# Minibinder variants against a bacterial ferritin family protein

Target, a bacterial ferritin family protein: MNKNYSIEEILEIAVKIEENGVLFYRTLAEQTRDKRIEELFRFLEGEEREHISVFKNIYENLTKKTFEKAFSEEEANMYLHALIENRIFKKPEEIISTVSRNDGLSAVDIAIQVEKDTILYYYEILENLTGKEKDLVKELINQEKTHVYRLTTLKNTLRG

Starting binder: MKKKLSSEEVFEMMEKISEAIKSGETSDEEIKEMLKDLVERAPDNIMAVTFAAAILAILDSNQ

Co-folded model of the target and the binder:
């Protein structure tokens, strides 16, 4: 079986996921003309920013001062590998073709998939933690589940 | 064959695109070209592809 990641490596990937999430939601909020989409994405941006602080704090509590050598581009590839397992479009041309025919619902659908993939990854982190740090990640998972609910509700409103 | 972007370069390019959008000085067509270039140079980076797909969806809905 695959046991290739230290907890420190897993937490570094989580910070990257959150950093990309902040940029993702901010950029979409800045681009959309739909006020309902804008308001939700700005809220989600704020929540993702808070998650960065939580994961960085957990990382620091584990206390591995020379961790810099373990952080590399290979960790980004491991993140990509984990997300591919969850079936976010396998080919760029399929993704671009689908989007160019869609409205704002496609952006919300994409966001829902991103949130689901994040939840799956955070459950893997949970398996590697105990005590207070585990409770913090459980709370983050619950917040990510709420994100899926809010996005789904918005999606249904936009259809109606 | 185009040079592939590292994960850090992907994030930097995403930041550039975000700033171009925020400034309002970059046309939708130019933004689309930047997104296409990002995907072509990082086709296996799911965050790059996801970022590009979502922005393209918003750009199309704004029309």

All structures and binding outcomes here are computed predictions, and none is measured.

## The binder's third helix and its neighbours

M47->L + A54->W scores far below the starting design. In that design, binder M47 lies against target N20 and Y79, while binder A54 nestles among target F24, L28 and I110. The variant cannot be placed reliably on the target. Tryptophan may be too large for the space alanine occupies, though the leucine could also contribute.

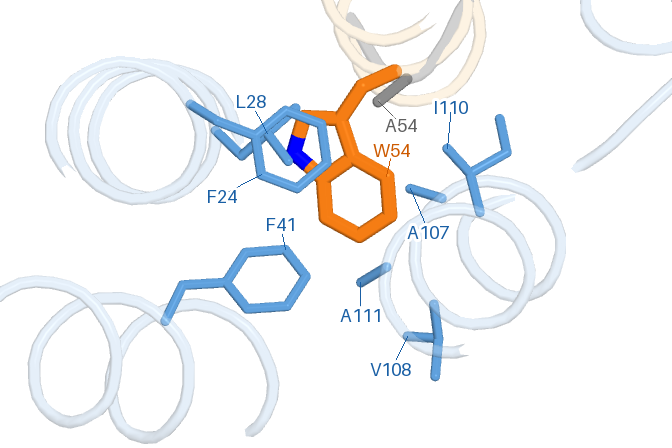
A54->W is laid onto the earlier pose near target F24, L28 and I110, with the old side chain gray, the new one orange and target residues blue. The close-ups each come from a single predicted structure, whose polar contacts are dashed; the text follows the consensus of the predictions, so the two can differ.

F11->R + N45->Q + A54->V also ranks far worse, with no dependable binding mode. Binder F11 originally rests on target E19, N20 and L23, and the binder's loop residue N45 only grazes target L80. Arginine removes an aromatic face, and even valine may crowd position 54, since it branches close to the backbone.

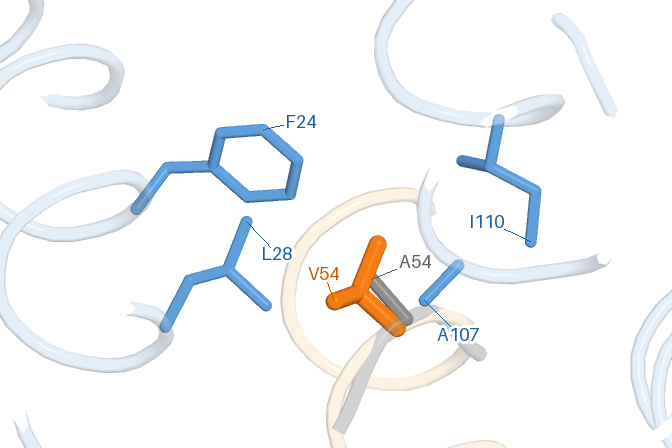
A54->V is shown with target F24, L28, A107 and I110.

V39->D + A53->W + L56->V is a large predicted loss. The original residues meet a hydrophobic stretch of the target, touching I96, I95 and V99 respectively. The variant has no trustworthy placement, but a charge beside isoleucine and a bulky ring in place of a methyl group are both plausible costs.

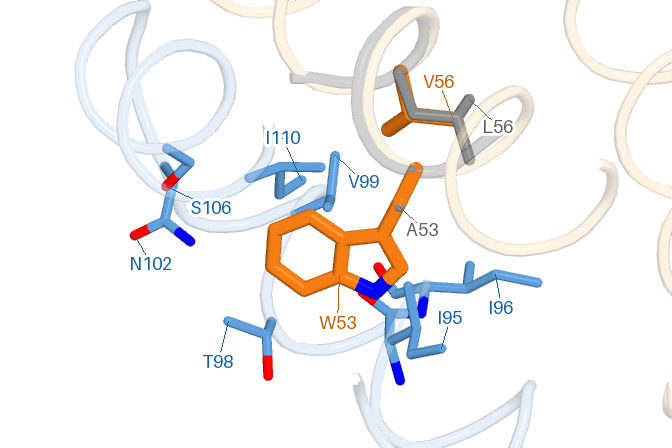
A53->W and L56->V are overlaid on the earlier pose beside target I95, V99 and I110.

## The first helix and the flanks of the third

M14->V + S18->E is expected to hurt badly, and leaves the complex uncertain. In the starting design, binder M14 reaches target L23 and binder S18 hydrogen-bonds to target T27. Valine may be too short for the first contact, while glutamate is probably a poor substitute for a small hydroxyl in the second.

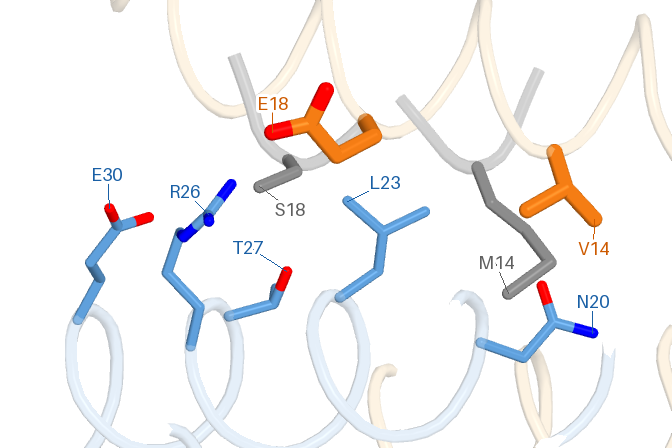
S18->E and M14->V appear with target L23, T27 and E30.

E8->D + A53->Q + D60->E scores about level with the starting design, which stays as the current lead. Binder position 8, previously without a steady partner, forms a salt bridge with target K16. On the binder's third helix, Q53 keeps target I95 and adds I110, and E60 settles against target V99, which aspartate only brushed. These extra contacts bring no net predicted benefit, although they suggest that position 53 has room for a flexible side chain.

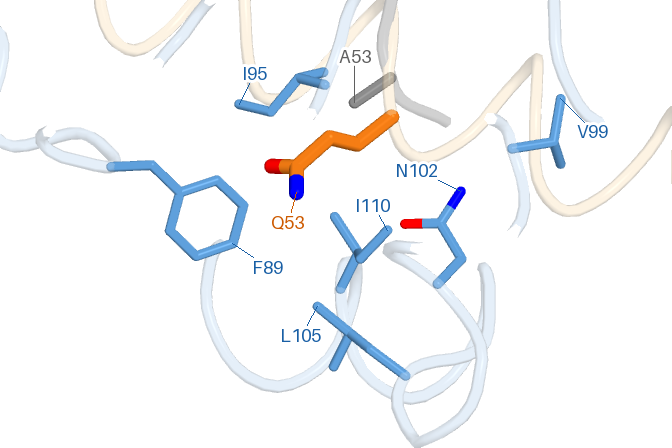
A53->Q is drawn with target I95, V99 and I110.

A54->D + L59->F falls far below the current lead and yields no reliable complex. Binder L59 normally leans on target Q31. The likelier problem is binder position 54, where a carboxylate would give up water to sit among the target's nonpolar F24, L28 and I110.

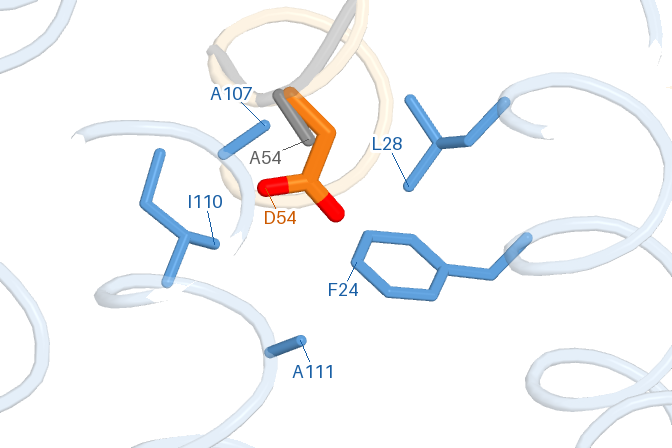
A54->D is superimposed on the earlier pose among target F24, L28 and I110.

F11->V + S18->H + I58->F is far inferior by the score. The replacements shrink the binder's cover over target L23, remove the serine bonded to target T27, and put a ring where binder I58 fits against target Q31, T32 and A107. With the variant's placement unresolved, any of them could be responsible.

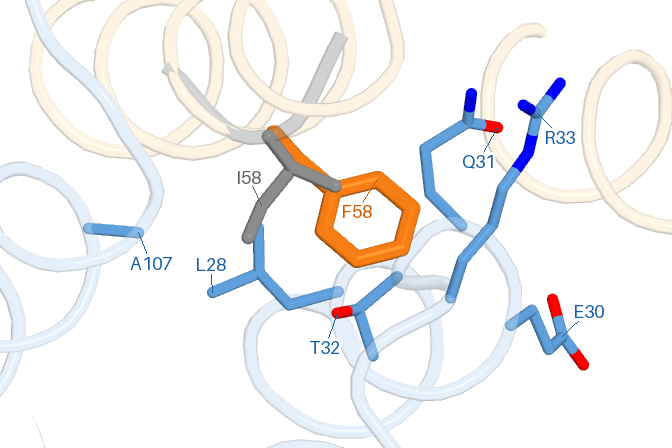
I58->F is set onto the earlier pose next to target Q31, T32 and A107.

F11->Y + I21->V + L56->I ranks better and becomes the current lead. Binder Y11 keeps a ring against target E19 and L23, and its hydroxyl may suit this partly polar surface. Binder V21 retains target E30 and Q31 and adds T27, whereas binder I56 loosens the contact with target V99. Elsewhere, binder E8 pairs with target K69 and binder I46 meets target I84. The predicted gain belongs to the set, since no replacement is tested alone.

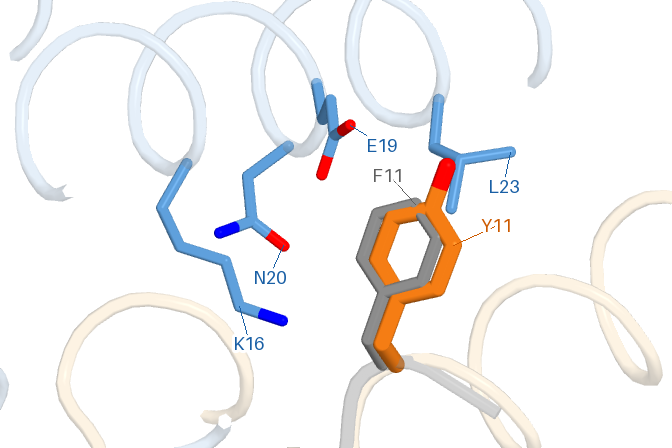
F11->Y is shown beside target E19, N20 and L23.

K22->R + I56->M + I58->H is a large predicted loss, with no credible docking. In the current lead, binder K22 lies along target E30 and binder I56 skims target V99. Their replacements keep charge and hydrophobicity respectively, so suspicion falls more on histidine, a polar ring at the aliphatic site facing target Q31, T32 and A107.

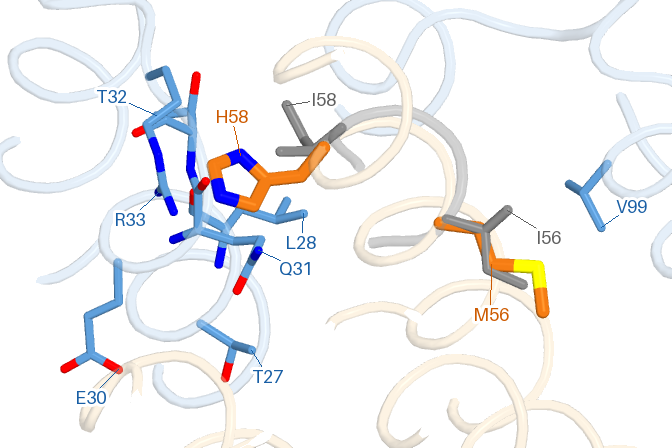
I58->H and I56->M are laid onto the earlier pose with target Q31, T32 and V99.

I46->L + F51->V + A54->M scores far below the current lead, and its position on the target is uncertain. Binder I46 had touched target H81 and I84, with a backbone hydrogen bond to H81, and binder F51 had covered target F24 and T27. Valine offers less surface there, while methionine again enlarges position 54 in what seems a tight space.

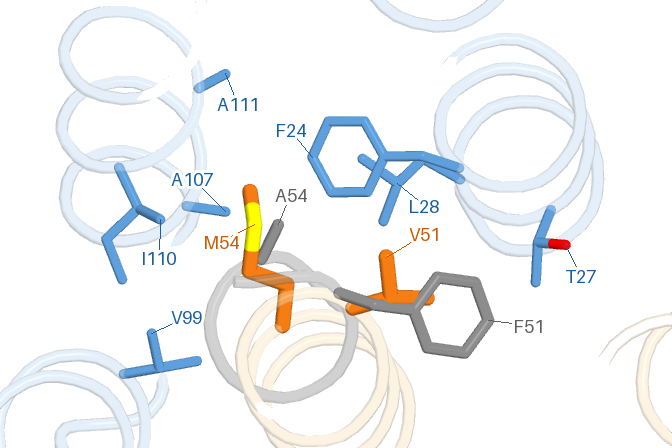
A54->M and F51->V are shown among target F24, T27, L28 and I110.

## Binder position 50 and the first helix

K36->A + T50->Y is expected to help, and both replacements pass into the current lead. Binder position 36 has no steady target contact before or after. Binder T50 had only grazed target F24, I110 and V114, but tyrosine extends across target I95, I110, Q113 and V114 and hydrogen-bonds to D117. A ring tipped with a hydroxyl suits a nonpolar patch with an acid at its edge. Tyrosine is therefore the likely source of the gain, although an indirect effect of the alanine remains possible.

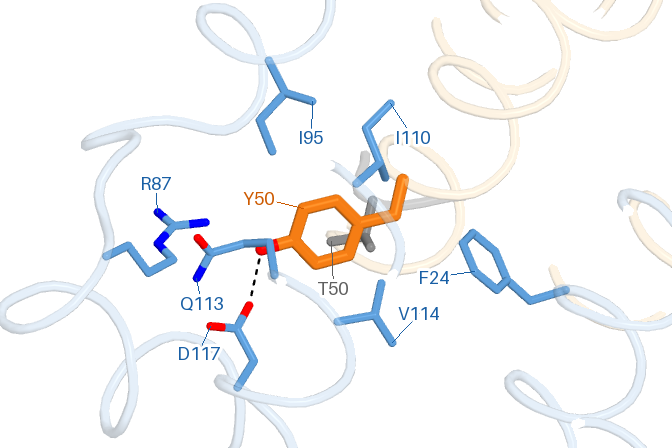
T50->Y is drawn with target I95, I110, Q113, V114 and D117.

E8->Y + Y50->T ranks far worse. Binder E8 forms a salt bridge with target K16 in the current lead, and tyrosine finds no lasting partner in its place. Binder T50 still touches target I110 and V114 but loses I95, Q113 and the hydrogen bond to D117. New contacts elsewhere, including a hydrogen bond from binder S7 to target N77, do not make up the difference.

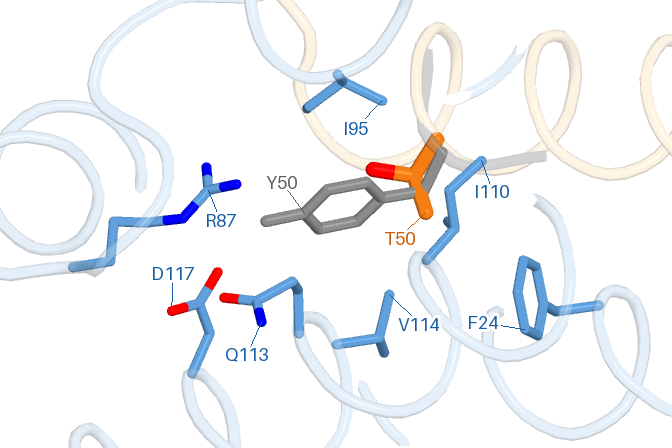
Y50->T appears with target I110, Q113, V114 and D117.

Y11->F + Y50->T is likewise far inferior by the score. Binder F11 touches the same target residues as the tyrosine it replaces, E19, N20 and L23, whereas binder T50 retains only target V114. With so little changing at position 11, the comparison points to Y50 as an anchor, though it does not isolate it.

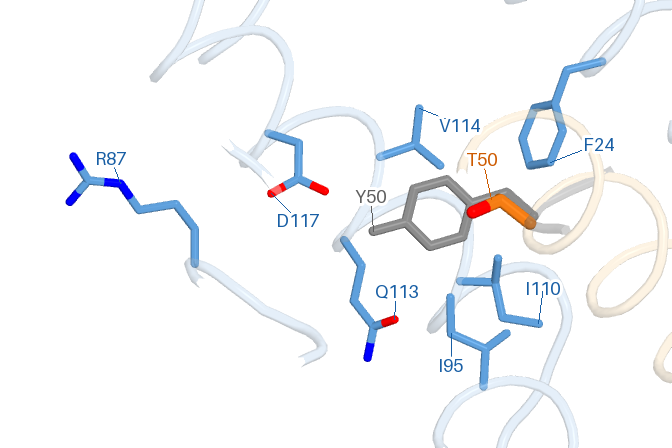
Y50->T is shown near target I95, I110, V114 and D117.

Y11->Q + E15->T is expected to hurt considerably. Binder Q11 hydrogen-bonds to target E19 and N20 but no longer covers L23, and binder T15 makes only glancing contact with that leucine, where glutamate had rested against it. New hydrogen bonds apparently cannot pay for uncovering this hydrophobic side chain.

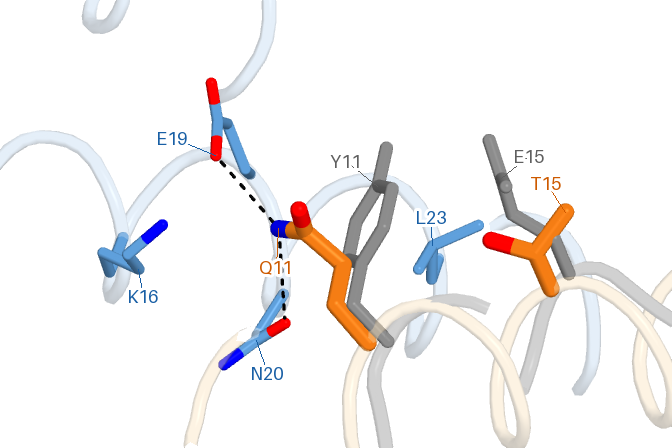
Y11->Q and E15->T are drawn with target E19, N20 and L23.

Y50->P + F51->W scores far below the current lead. Binder P50 keeps only target V114 and loses the bond to D117, while binder W51 touches target F24 and T27 just as phenylalanine did. The binder also shifts, bringing its V39 against target P92 and I95. Proline removes the long aromatic side chain and may distort the third helix as well.

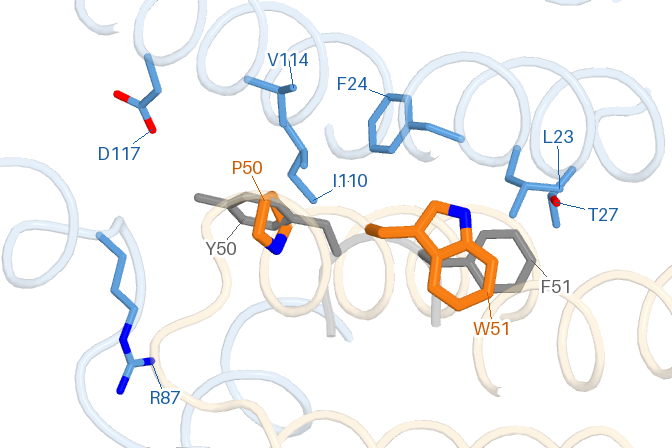
Y50->P and F51->W are shown with target F24, T27, V114 and D117.

## Around the third helix and the loop before it

M14->Y + D44->E brings a large predicted loss and no settled arrangement of the two chains. In the current lead, binder M14 fits against target N20 and L23, and the binder's loop residue D44 just reaches target L80. The exchange of acids is mild, so a rigid ring failing to fit where methionine bends is the more plausible cause.

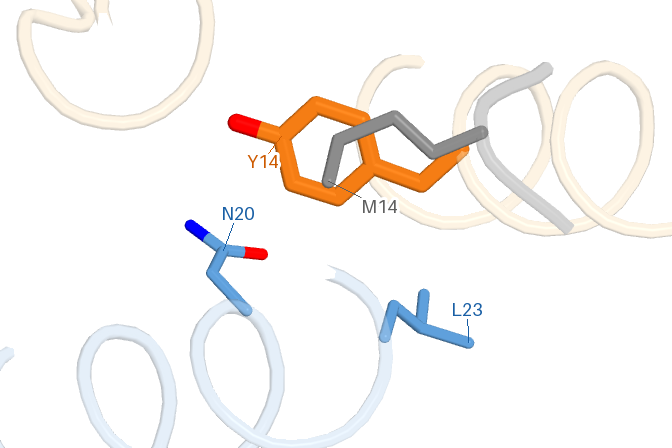
M14->Y is shown beside target N20 and L23.

M47->F + I55->L is superior by the score and becomes the current lead. Binder M47 had touched target N20, Y79 and V114. Phenylalanine keeps N20 and trades the others for K16, I17 and L80, laying a flat face against aliphatic side chains. Binder position 55, which as isoleucine touched only target T27, now also reaches L28 and Q31, perhaps because leucine branches farther from the backbone. Binder N62 also gains a hydrogen bond to the backbone of target R33. Either replacement, or both, may account for the improvement.

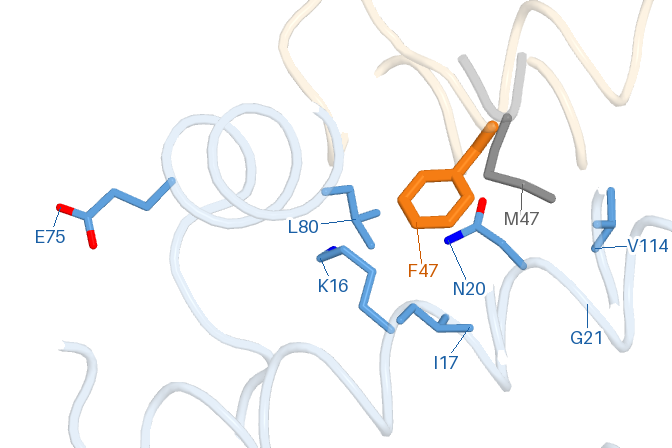
M47->F is drawn with target K16, I17, N20 and L80.

Y11->K + Y50->F + A54->F ranks far worse, and the binder has no reliable position. It loses the ring over target L23 and the hydroxyl that bonds to target D117, and it adds bulk among target F24, L28, A107 and I110. With several plausible costs together, the value of the Y50 hydroxyl alone stays unknown.

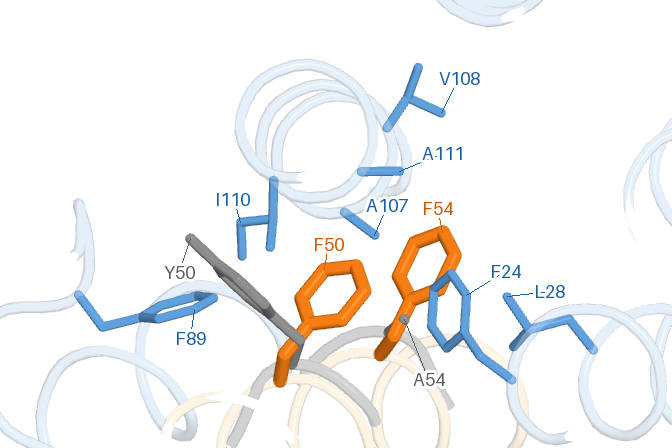
Y50->F and A54->F appear with target F24, L28, A107 and I110.

P43->D + N45->W + L59->A is far inferior by the score, again without a dependable complex. The binder's loop residues P43 and N45 had only brushed target P92 and N77 respectively, and binder L59 had rested on target Q31. These modest contacts do little to explain so large a drop, but a change in loop shape might.

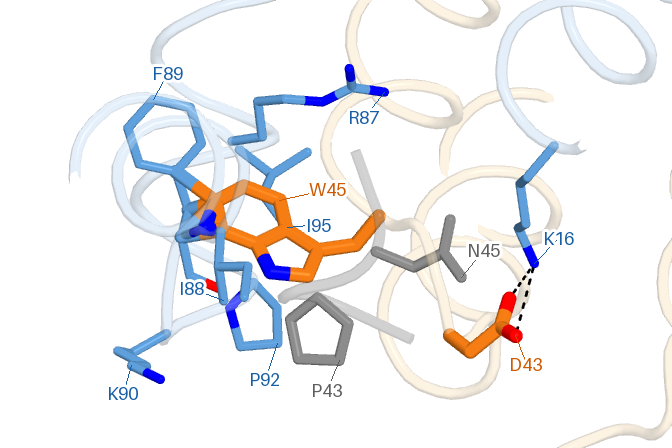
N45->W and P43->D are shown near target F89, P92 and I95.

## What the target wants from a binder

The best design carries F11->Y + I21->V + K36->A + M47->F + T50->Y + I55->L + L56->I. It scores far above the starting design, and its interface is predicted with confidence.

Final binder: MKKKLSSEEVYEMMEKISEAVKSGETSDEEIKEMLADLVERAPDNIFAVYFAAALIAILDSNQ

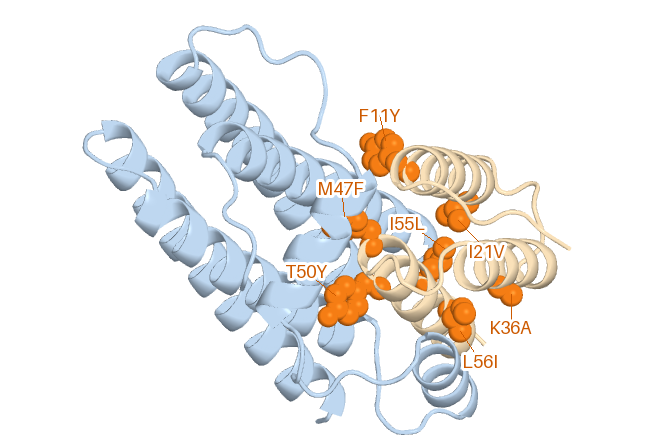
The whole final complex has the target in pale blue, the binder in pale orange and the side chains that differ from the start as orange spheres.

The predictions favor a mostly hydrophobic face on the binder's third helix. Its best-supported anchor is Y50, spanning target I110, Q113 and V114 and hydrogen-bonding to D117. Binder F47 lies by target I17 and L80, and binder F51 covers target F24 and T27. Among these rings, binder position 54 appears to need a small nonpolar side chain, since every variant replacing its alanine ranks far worse, though always alongside other replacements. Farther along, the binder's aliphatic L55, I58 and L59 gather around target Q31, and its N62 bonds to the backbone of target Q31 and R33.

On the binder's first helix, the predictions favor covering target L23 with an aromatic residue at 11, supported by M14 and E15. They also favor the small hydroxyl of binder S18 at target T27, with the compact V21 beside it.

The changes to avoid, as inferred from combined replacements, are bulk or charge at binder position 54, rings at 14 or 58, larger side chains at 18, short ones at 50, and loss of the ring at 11 or 51. Added salt bridges or hydrogen bonds do not by themselves ensure a predicted gain, especially when they cost hydrophobic cover.